Substitutions in a nanobody against beta-1,4-galactosyltransferase

The target was beta-1,4-galactosyltransferase, with this sequence: MILLSIGNHTQQFDRLLTKMDNLVADGKIKDVIAVIGNSPYEPKNYKWYRFVDYKKYTELEKKSSVVVVHAGVGSIMSALELGKPVVVVPRQAKFNEHIDDHQVYTAKELEKQGKVIAVYDISDLADAIKMAEKFKPKGMKDKSTVLDIIKSKLDEWS

The starting nanobody, numbered sequentially along the chain like the target, was: QVQLQESGGGLVQAGGSLRLSCAASGRTFSSYTMGWFRQAPGKEREFVATVLPTIEKAVYADFVKGRFTLSRDNAKNMVYLQMNSLKPEDTAVYYCGAREGYSVSKNPKYRDYWGQGTQVTVSS

Predicted complex (target, then binder):
């Protein structure tokens, strides 16, 4: 099962939701469950919720073989703490998905550290998901390493 | 910070084979996504193949259609591109490109380090 989560931002992330919908329709991926927040697009080919509580979200994460998320630090760290392969699609200001490009910087840093597989051009999403099935993120067994990543990211963003 | 040098290019007749090599020097080769790109005269640099760190499976451009095989040898800091059934349209300068981390991007702008390139010429 693939868990898709796009965060609770007021801005849409329909670029990701529609691409995932097309990939399911074309038989490129299957068994997708999404948490779509405030985004207006309603997927046709996979199950979705707008919002779920923490307990339900954790249940979905535990059942997942791959987690596809926006580049929110909380969402990424939650999946990594469970040892899940993470595909990150950062929200970009040019697509009206966020007020700035902070998620792009988060994605680039975690990609470089071997924590996630990052997707910047949505056309790469299918290959990224396929590769994620074989991906083991580095250093996720050590909570102190996770805290060091967060601290480094906060320093870069300041 | 890796330095990359391609080799193995040359002139070959259509239907022939070449094996390109990319020698990497510098730190932590095994943590780099490695890839091959090509640039024909008057065209933009285009994706050929890439392999992520620790993942054996490679991603290929659609035009490859099973003719090329990418492999890496972390012990020797080498990446290879075996090119079979070569066509005149495969004529290009072939570049080895690298980025630290996991990137399946087919866009050349998501590679940070490049070799000098090696010329492949396929005659009809």
């Amino acid at each position: 099962m693939i868990l898709l989560s796009i965060g609770n931002h007021t801005q849409q992330f329909d670029r990701l939701l529609t691409k995932m919908d097309n990939l399911v329709a074309d038989g490129k991926i299957k068994d997708v469950i999404a948490v779509i927040g405030n985004s207006p697009y309603e997927p046709k080919n996979y199950k979705w919720y707008r919002f779920v509580d923490y307990k339900k979200y954790t249940e979905l994460e535990k059942k997942s073989s791959v987690v596809v998320v926006h580049a929110g630090v909380g969402s990424i760290m939650s999946a990594l703490e469970l040892g899940k392969p993470v595909v990150v699609v950062p929200r970009q200001a040019k697509f009206n998905e966020h007020i700035d490009d902070h998620q792009v910087y988060t994605a680039k840093e975690l990609e470089k550290q071997g924590k996630v597989i990052a997707v910047y051009d949505i056309s790469d999403l299918a290959d990224a998901i396929k590769m994620a099935e074989k991906f083991k993120p580095k250093g996720m067994k050590d909570k102190s390493t996770v805290l060091d990543i967060i601290k480094s990211k906060l320093d870069e963003w300041s | 910070q890796v330095q990359l040098q391609e080799s193995g290019g040359g002139l070959v007749q259509a239907g022939g084979s070449l094996r390109l090599s990319c020698a990497a020097s510098g730190r932590t080769f095994s943590s780099y996504t490695m890839g091959w790109f090509r640039q024909a005269p008057g065209k933009e640099r285009e994706f050929v193949a890439t392999v992520l760190p620790t993942i054996e499976k490679a991603v290929y451009a659609d035009f490859v259609k099973g003719r090329f095989t990418l492999s890496r040898d972390n012990a020797k800091n080498m990446v290879y591109l075996q090119m079979n059934s070569l066509k005149p349209e495969d004529t290009a300068v072939y570049y080895c490109g690298a980025r630290e981390g996991y990137s399946v991007s087919k866009n050349p702008k998501y590679r940070d380090y490049w070799g000098q390139g090696t010329q492949v010429t396929v005659s009809s």

All structures and effects were computed rather than measured, with each effect judged by comparing predicted interfaces.

The first variant changed the binder from V to R at position 59, R to K at position 99 and S to P at position 103. V59 in CDR2 had rested against target D127 and M131, while in CDR3, R99 had formed a salt bridge with target E111 and S103 had grazed it. Against the starting design, which served as the baseline, the modelled interface deteriorated sharply. No reliable binding pose emerged, so the loss could not be traced to any one substitution.

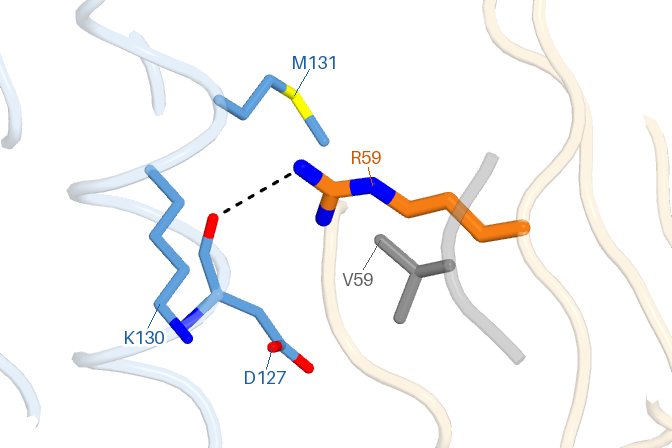
V to R at position 59, with the old side chain in gray, the new one in orange and target D127, K130 and M131 in blue. Here and below, any dashes link polar atoms that lie close in one sampled model; the text counts only contacts that most of the models share.

R to A at position 99 changed only the CDR3 arginine that paired with target E111. This was expected to reduce affinity, and the nanobody could no longer be placed with confidence. Alanine has neither the charge nor the reach for a salt bridge, which suggested that this pairing helped anchor the loop.

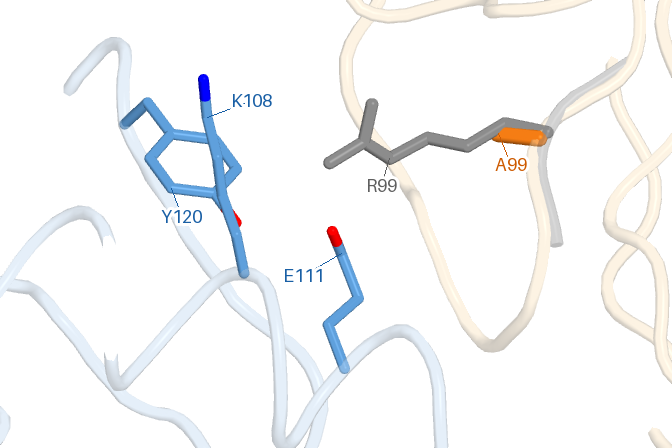
R to A at position 99, near target K108, E111 and Y120.

Next, S to Y at position 31 was combined with E to D at position 100. S31 in CDR1 had brushed target K138, and E100 in CDR3 had lain against target K112. The predicted effect was negative. The pose was too uncertain to show whether the bulkier tyrosine or the shorter acid was responsible.

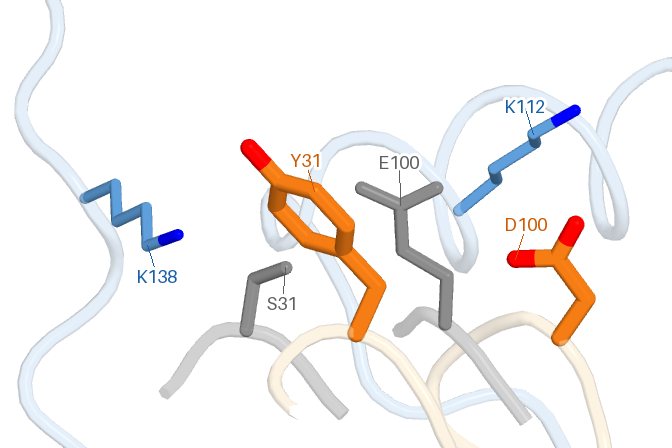
E to D at position 100 and S to Y at position 31, with target K112 and K138.

K to P at position 57 replaced a CDR2 lysine that touched target M131 and sat close to the like charge of target K130. The substitution was predicted to be neutral and was not kept. Proline only skimmed target M131 and K134, binder S103 gained a hydrogen bond to target E111, and binder L52 lost contact with target I117. Relief from repulsion may have been offset by poorer packing.

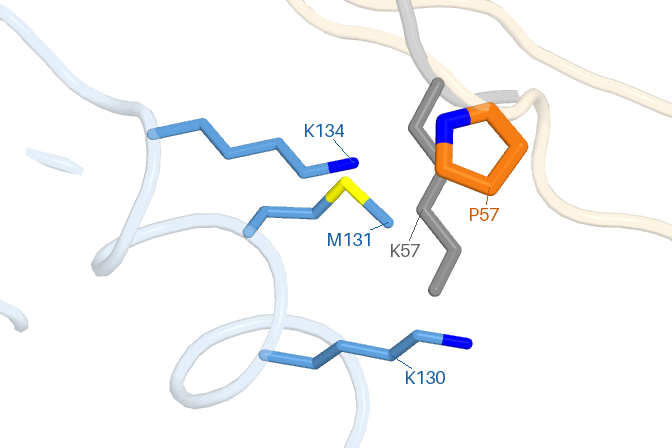
K to P at position 57, beside target K130, M131 and K134.

Another variant carried S to V at position 31, Y to R at position 102 and N to R at position 107. Y102 in CDR3 had nestled against target G114, I117 and F135, whereas S31 and N107 had made only glancing contact with target K138 and D121, respectively. The set was predicted to be strongly deleterious and gave no dependable pose. Placing a charge on a nonpolar patch was a plausible cause, although position 102 was not tested alone.

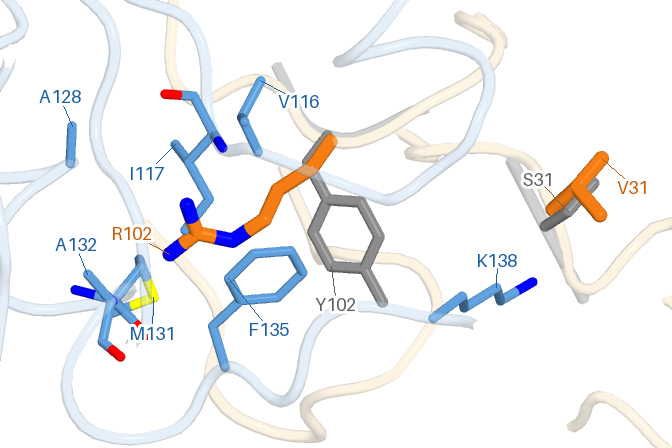
Y to R at position 102 and S to V at position 31, laid onto the baseline pose near target I117, M131, F135 and K138.

Within CDR3, Y to L at position 102 came with V to W at position 104 and K to G at position 106. Y102 had covered the patch around target I117, V104 had touched target A128, and K106 had formed a salt bridge with target D127. Affinity was expected to fall steeply. No convincing complex was found, perhaps because the variant removed an aromatic ring and a charge pair while crowding the space that valine had filled.

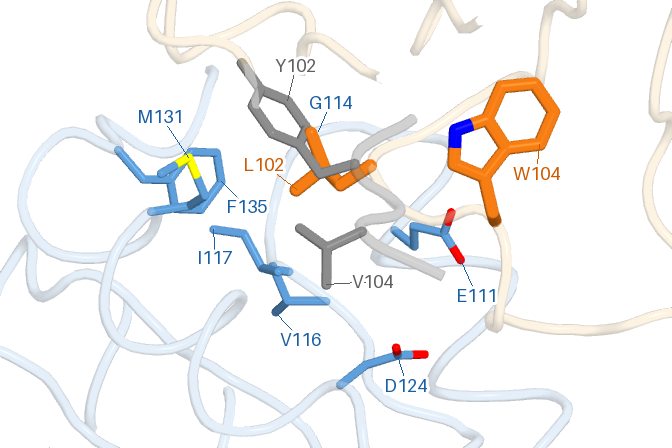
Y to L at position 102 and V to W at position 104, laid onto the baseline pose near target G114, I117, D124 and F135.

K to D at position 57 reversed the charge of the lysine lying against target M131 and near target K130. The modelled interface improved greatly. D57 settled against target K134 and formed a salt bridge with it, although binder L52 lost contact with target I117. Since proline had removed the positive charge without benefit, the gain probably owed much to the new attraction. This variant became the baseline.

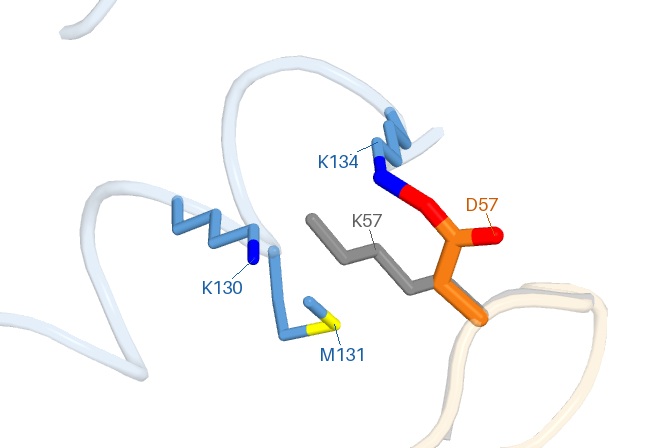
K to D at position 57, with target K130, M131 and K134.

I to P at position 55 altered a CDR2 residue that lay across target M131, K134 and F135. The predicted effect was negative. Of those contacts, proline kept only K134. Binder D57 picked up target M131, but binder K109 came near the like charge of target K94. Lost nonpolar contact and proline's constraint on the backbone may both have mattered.

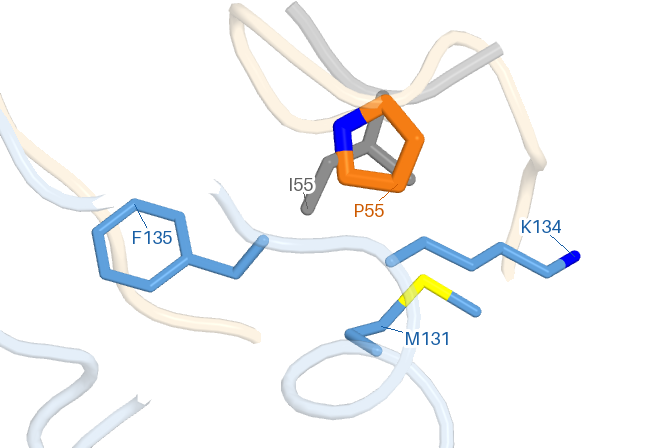
I to P at position 55, facing target M131, K134 and F135.

In the baseline, L52 of CDR2 leaned on target M131. L to K at position 52 was expected to reduce affinity severely, and it left no trustworthy pose. The likely reason was the cost of burying a charged amine against a nonpolar part of the target.

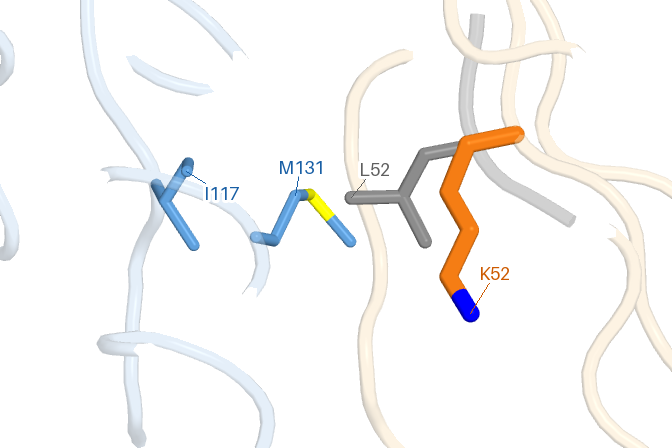
L to K at position 52, next to target I117 and M131.

I to Y at position 55 was then paired with R to L at position 99. The isoleucine had contacted target M131, K134 and F135, and the arginine had bridged to target E111. The modelled interface deteriorated badly, with no clear binding arrangement. This agreed with the earlier loss of R99, though the tyrosine's share remained unknown.

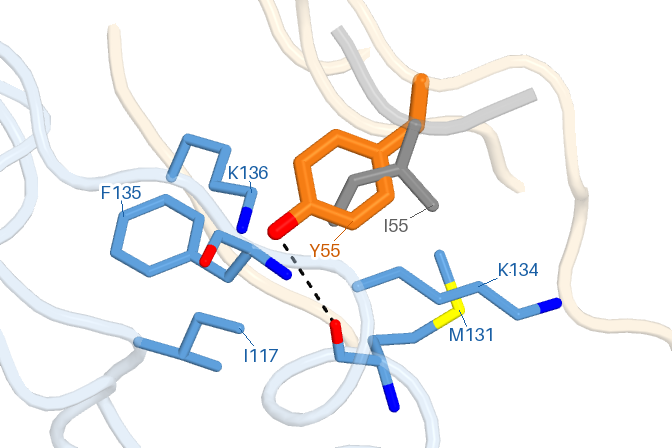
I to Y at position 55, among target I117, M131, K134 and F135.

G to P at position 101 replaced a CDR3 glycine that only lightly touched target E111 and K112. It was predicted to be highly deleterious, and the pose became uncertain. Such faint contacts did not explain the loss. Glycine allows backbone angles that proline forbids, so the loop may have been unable to take its binding shape.

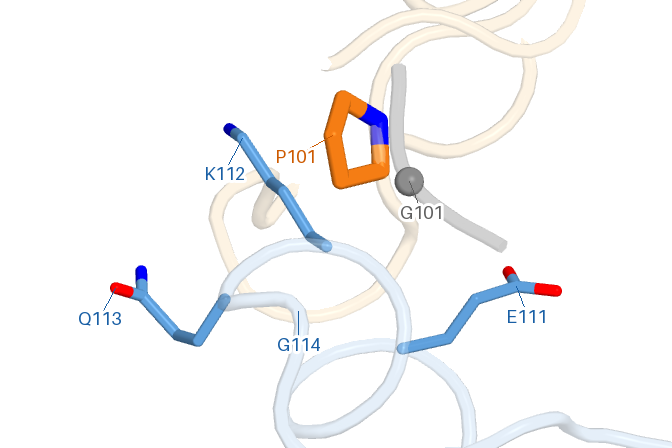
G to P at position 101, laid onto the baseline pose beside target E111, K112, Q113 and G114.

The next variant joined I to V at position 55 with R to Y at position 111. I55 had spanned target M131, K134 and F135, while binder R111 in CDR3 had no persistent target contact. The pair was expected to enhance affinity and was carried forward. V55 retained only target F135, and Y111 made no steady contact either. However, binder L52 regained target I117, binder D57 reached target M131, and binder Y102 added a backbone hydrogen bond to target E111. The loops may have settled more favorably, but neither substitution could be credited alone.

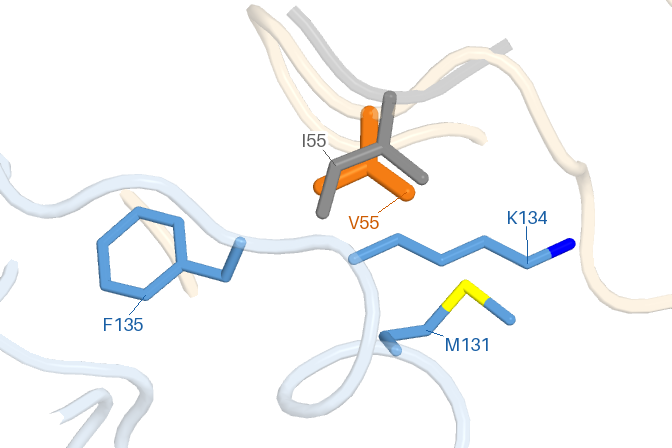
I to V at position 55, with target M131, K134 and F135.

S to L at position 105 enlarged a CDR3 residue that just reached target D124. The modelled interface deteriorated. Leucine made only marginal contact with target Y120 and D124, while binder V55 lost its packing against target F135, as did binder V104 against target M131. A bulky nonpolar group beside an acid may have nudged the binder out of position.

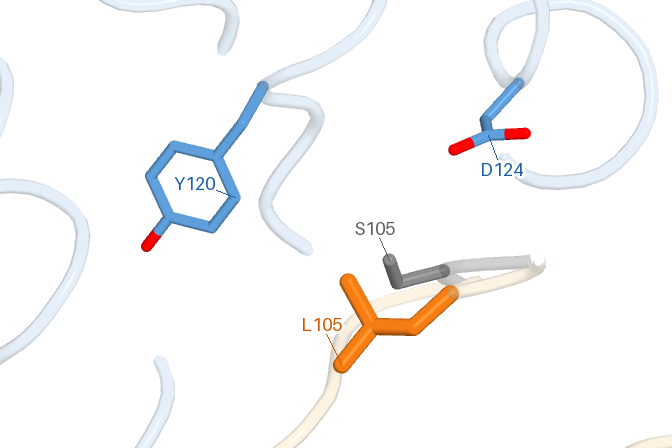
S to L at position 105, near target Y120 and D124.

V to M at position 55, D to W at position 57 and K to R at position 106 were tried together. V55 had touched target F135, D57 had contacted target M131 and paired with target K134, and K106 had paired with target D127. The predicted effect was positive, making this the baseline. M55 stretched across target M131, K134 and F135, and W57 lay on M131 and K134 without a salt bridge. R106 kept the bridge to D127 and added a backbone hydrogen bond to target D124. Nearby, binder S105 also bonded to D124, and binder S103 packed against target A118 and Y120. Closer fit in either loop could have explained the gain.

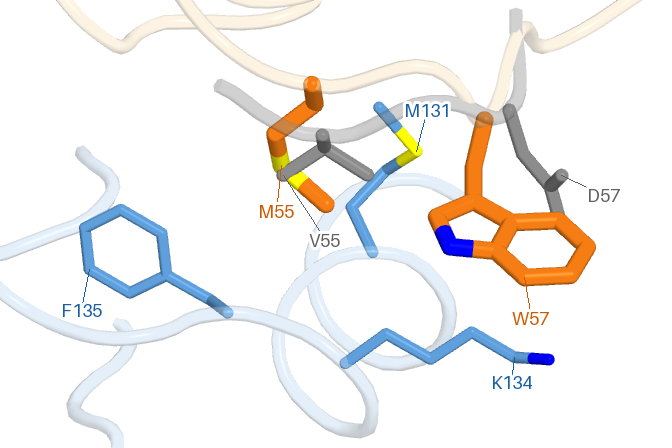
V to M at position 55 and D to W at position 57, against target M131, K134 and F135.

A further variant combined T to I at position 54, S to N at position 103 and Y to F at position 110. T54 in CDR2 had no stable target contact. In CDR3, S103 had hydrogen-bonded to the backbone of target A118 while fitting against A118 and Y120, and Y110 had rested on target Y120 and D121. A large reduction in affinity was predicted, with no credible pose. Asparagine may have been too big for the serine's niche, but the other substitutions could not be excluded.

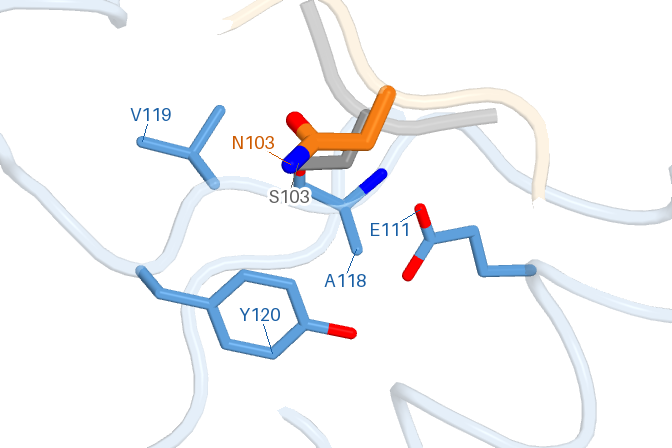
S to N at position 103, with target E111, A118, V119 and Y120.

R to K at position 106 restored the starting residue where arginine had engaged target D124 and D127. This was predicted to be strongly deleterious. Lysine kept the salt bridge to D127 and touched D124, but the backbone hydrogen bond disappeared. Binder S105 also lost its bond to D124 and binder S103 its packing on target Y120, although binder E100 gained contact with target K112. Charge alone was apparently insufficient, and arginine seemed to support the neighboring CDR3 contacts.

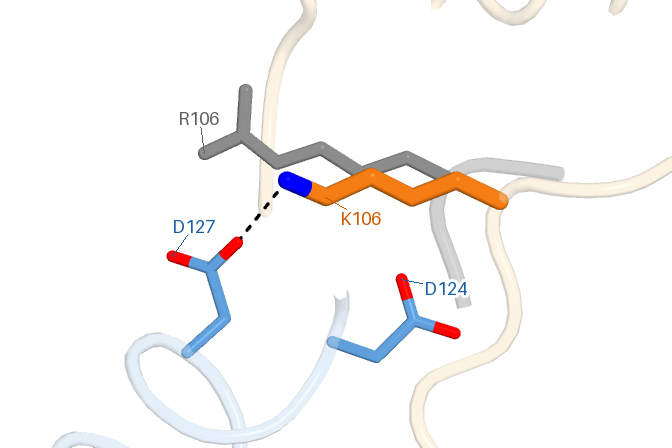
R to K at position 106, beside target D124 and D127.

R to Q at position 99 was tested with G to R at position 101. R99 had supplied the salt bridge to target E111, and G101 had grazed target E111 and K112. The predicted effect was markedly negative, and the binder's placement was unresolved. Both positions had been sensitive on their own, so either the lost charge pair or the lost glycine could have contributed.

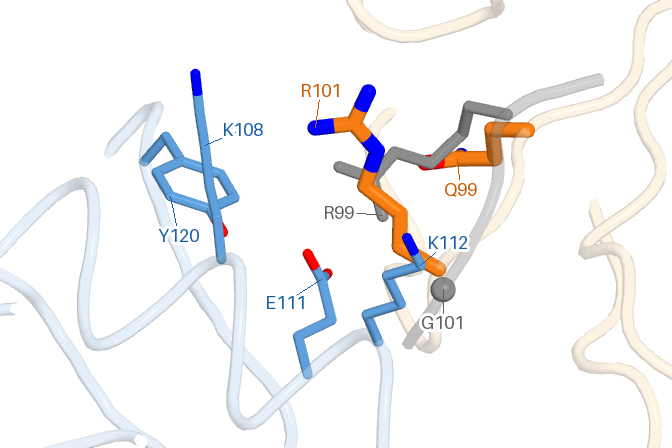
G to R at position 101 and R to Q at position 99, near target K108, E111, K112 and Y120.

W to D at position 57 returned an acid to the site where tryptophan lay against target M131 and K134. The substitution was predicted to be beneficial and was kept. D57 touched K134 and restored the salt bridge, while binder S103 lost its packing against target A118. The charge pair appeared more useful than aromatic bulk, suggesting that the variant that introduced tryptophan had improved despite it.

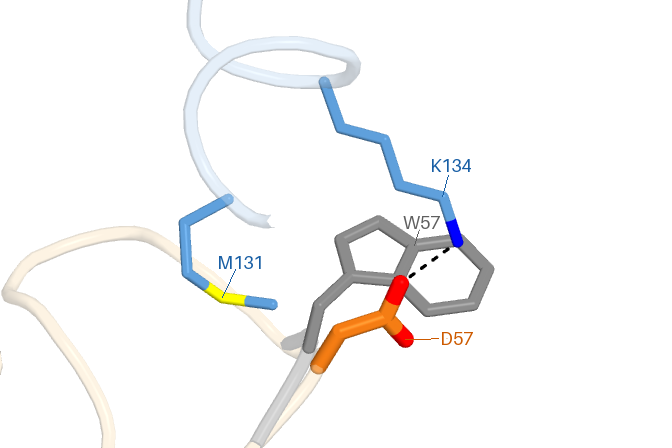
W to D at position 57, with target M131 and K134.

That variant was the best overall, with a confidently modelled interface and much higher expected affinity than the start. It carried I to M at position 55, K to D at position 57, K to R at position 106 and R to Y at position 111.

Its sequence was: QVQLQESGGGLVQAGGSLRLSCAASGRTFSSYTMGWFRQAPGKEREFVATVLPTMEDAVYADFVKGRFTLSRDNAKNMVYLQMNSLKPEDTAVYYCGAREGYSVSRNPKYYDYWGQGTQVTVSS

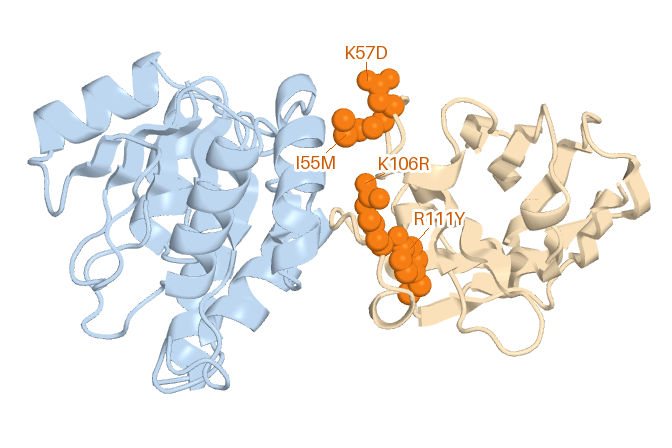
The whole final complex, with the target in pale blue, the binder in pale orange and the side chains that differ from the start as orange spheres.

The predictions favored a binder that covered the nonpolar surface around target I117, M131 and F135. Binder L52, M55, V59 and the aromatic Y102 did this, with Y102 also making backbone hydrogen bonds to target E111 and A118. Position 55 accommodated isoleucine, valine or methionine, and the separate contributions of M55 and Y111 were not established.

Around that surface, the predictions favored complementary charges: aspartate at 57 for target K134, arginine at 99 for target E111, and arginine rather than lysine at 106 for target D127 and D124. Small serines at 103 and 105 supplied hydrogen bonds to target A118 and D124, while binder V104 rested on target D127 and A128, and binder Y110 on target Y120 and D121. The predictions argued against lysine at 52 or 57, proline at 55, a bulky nonpolar residue at 105, and giving up R99 or the flexible G101. Replacing Y102 was also disfavored, though that evidence came only from combined substitutions.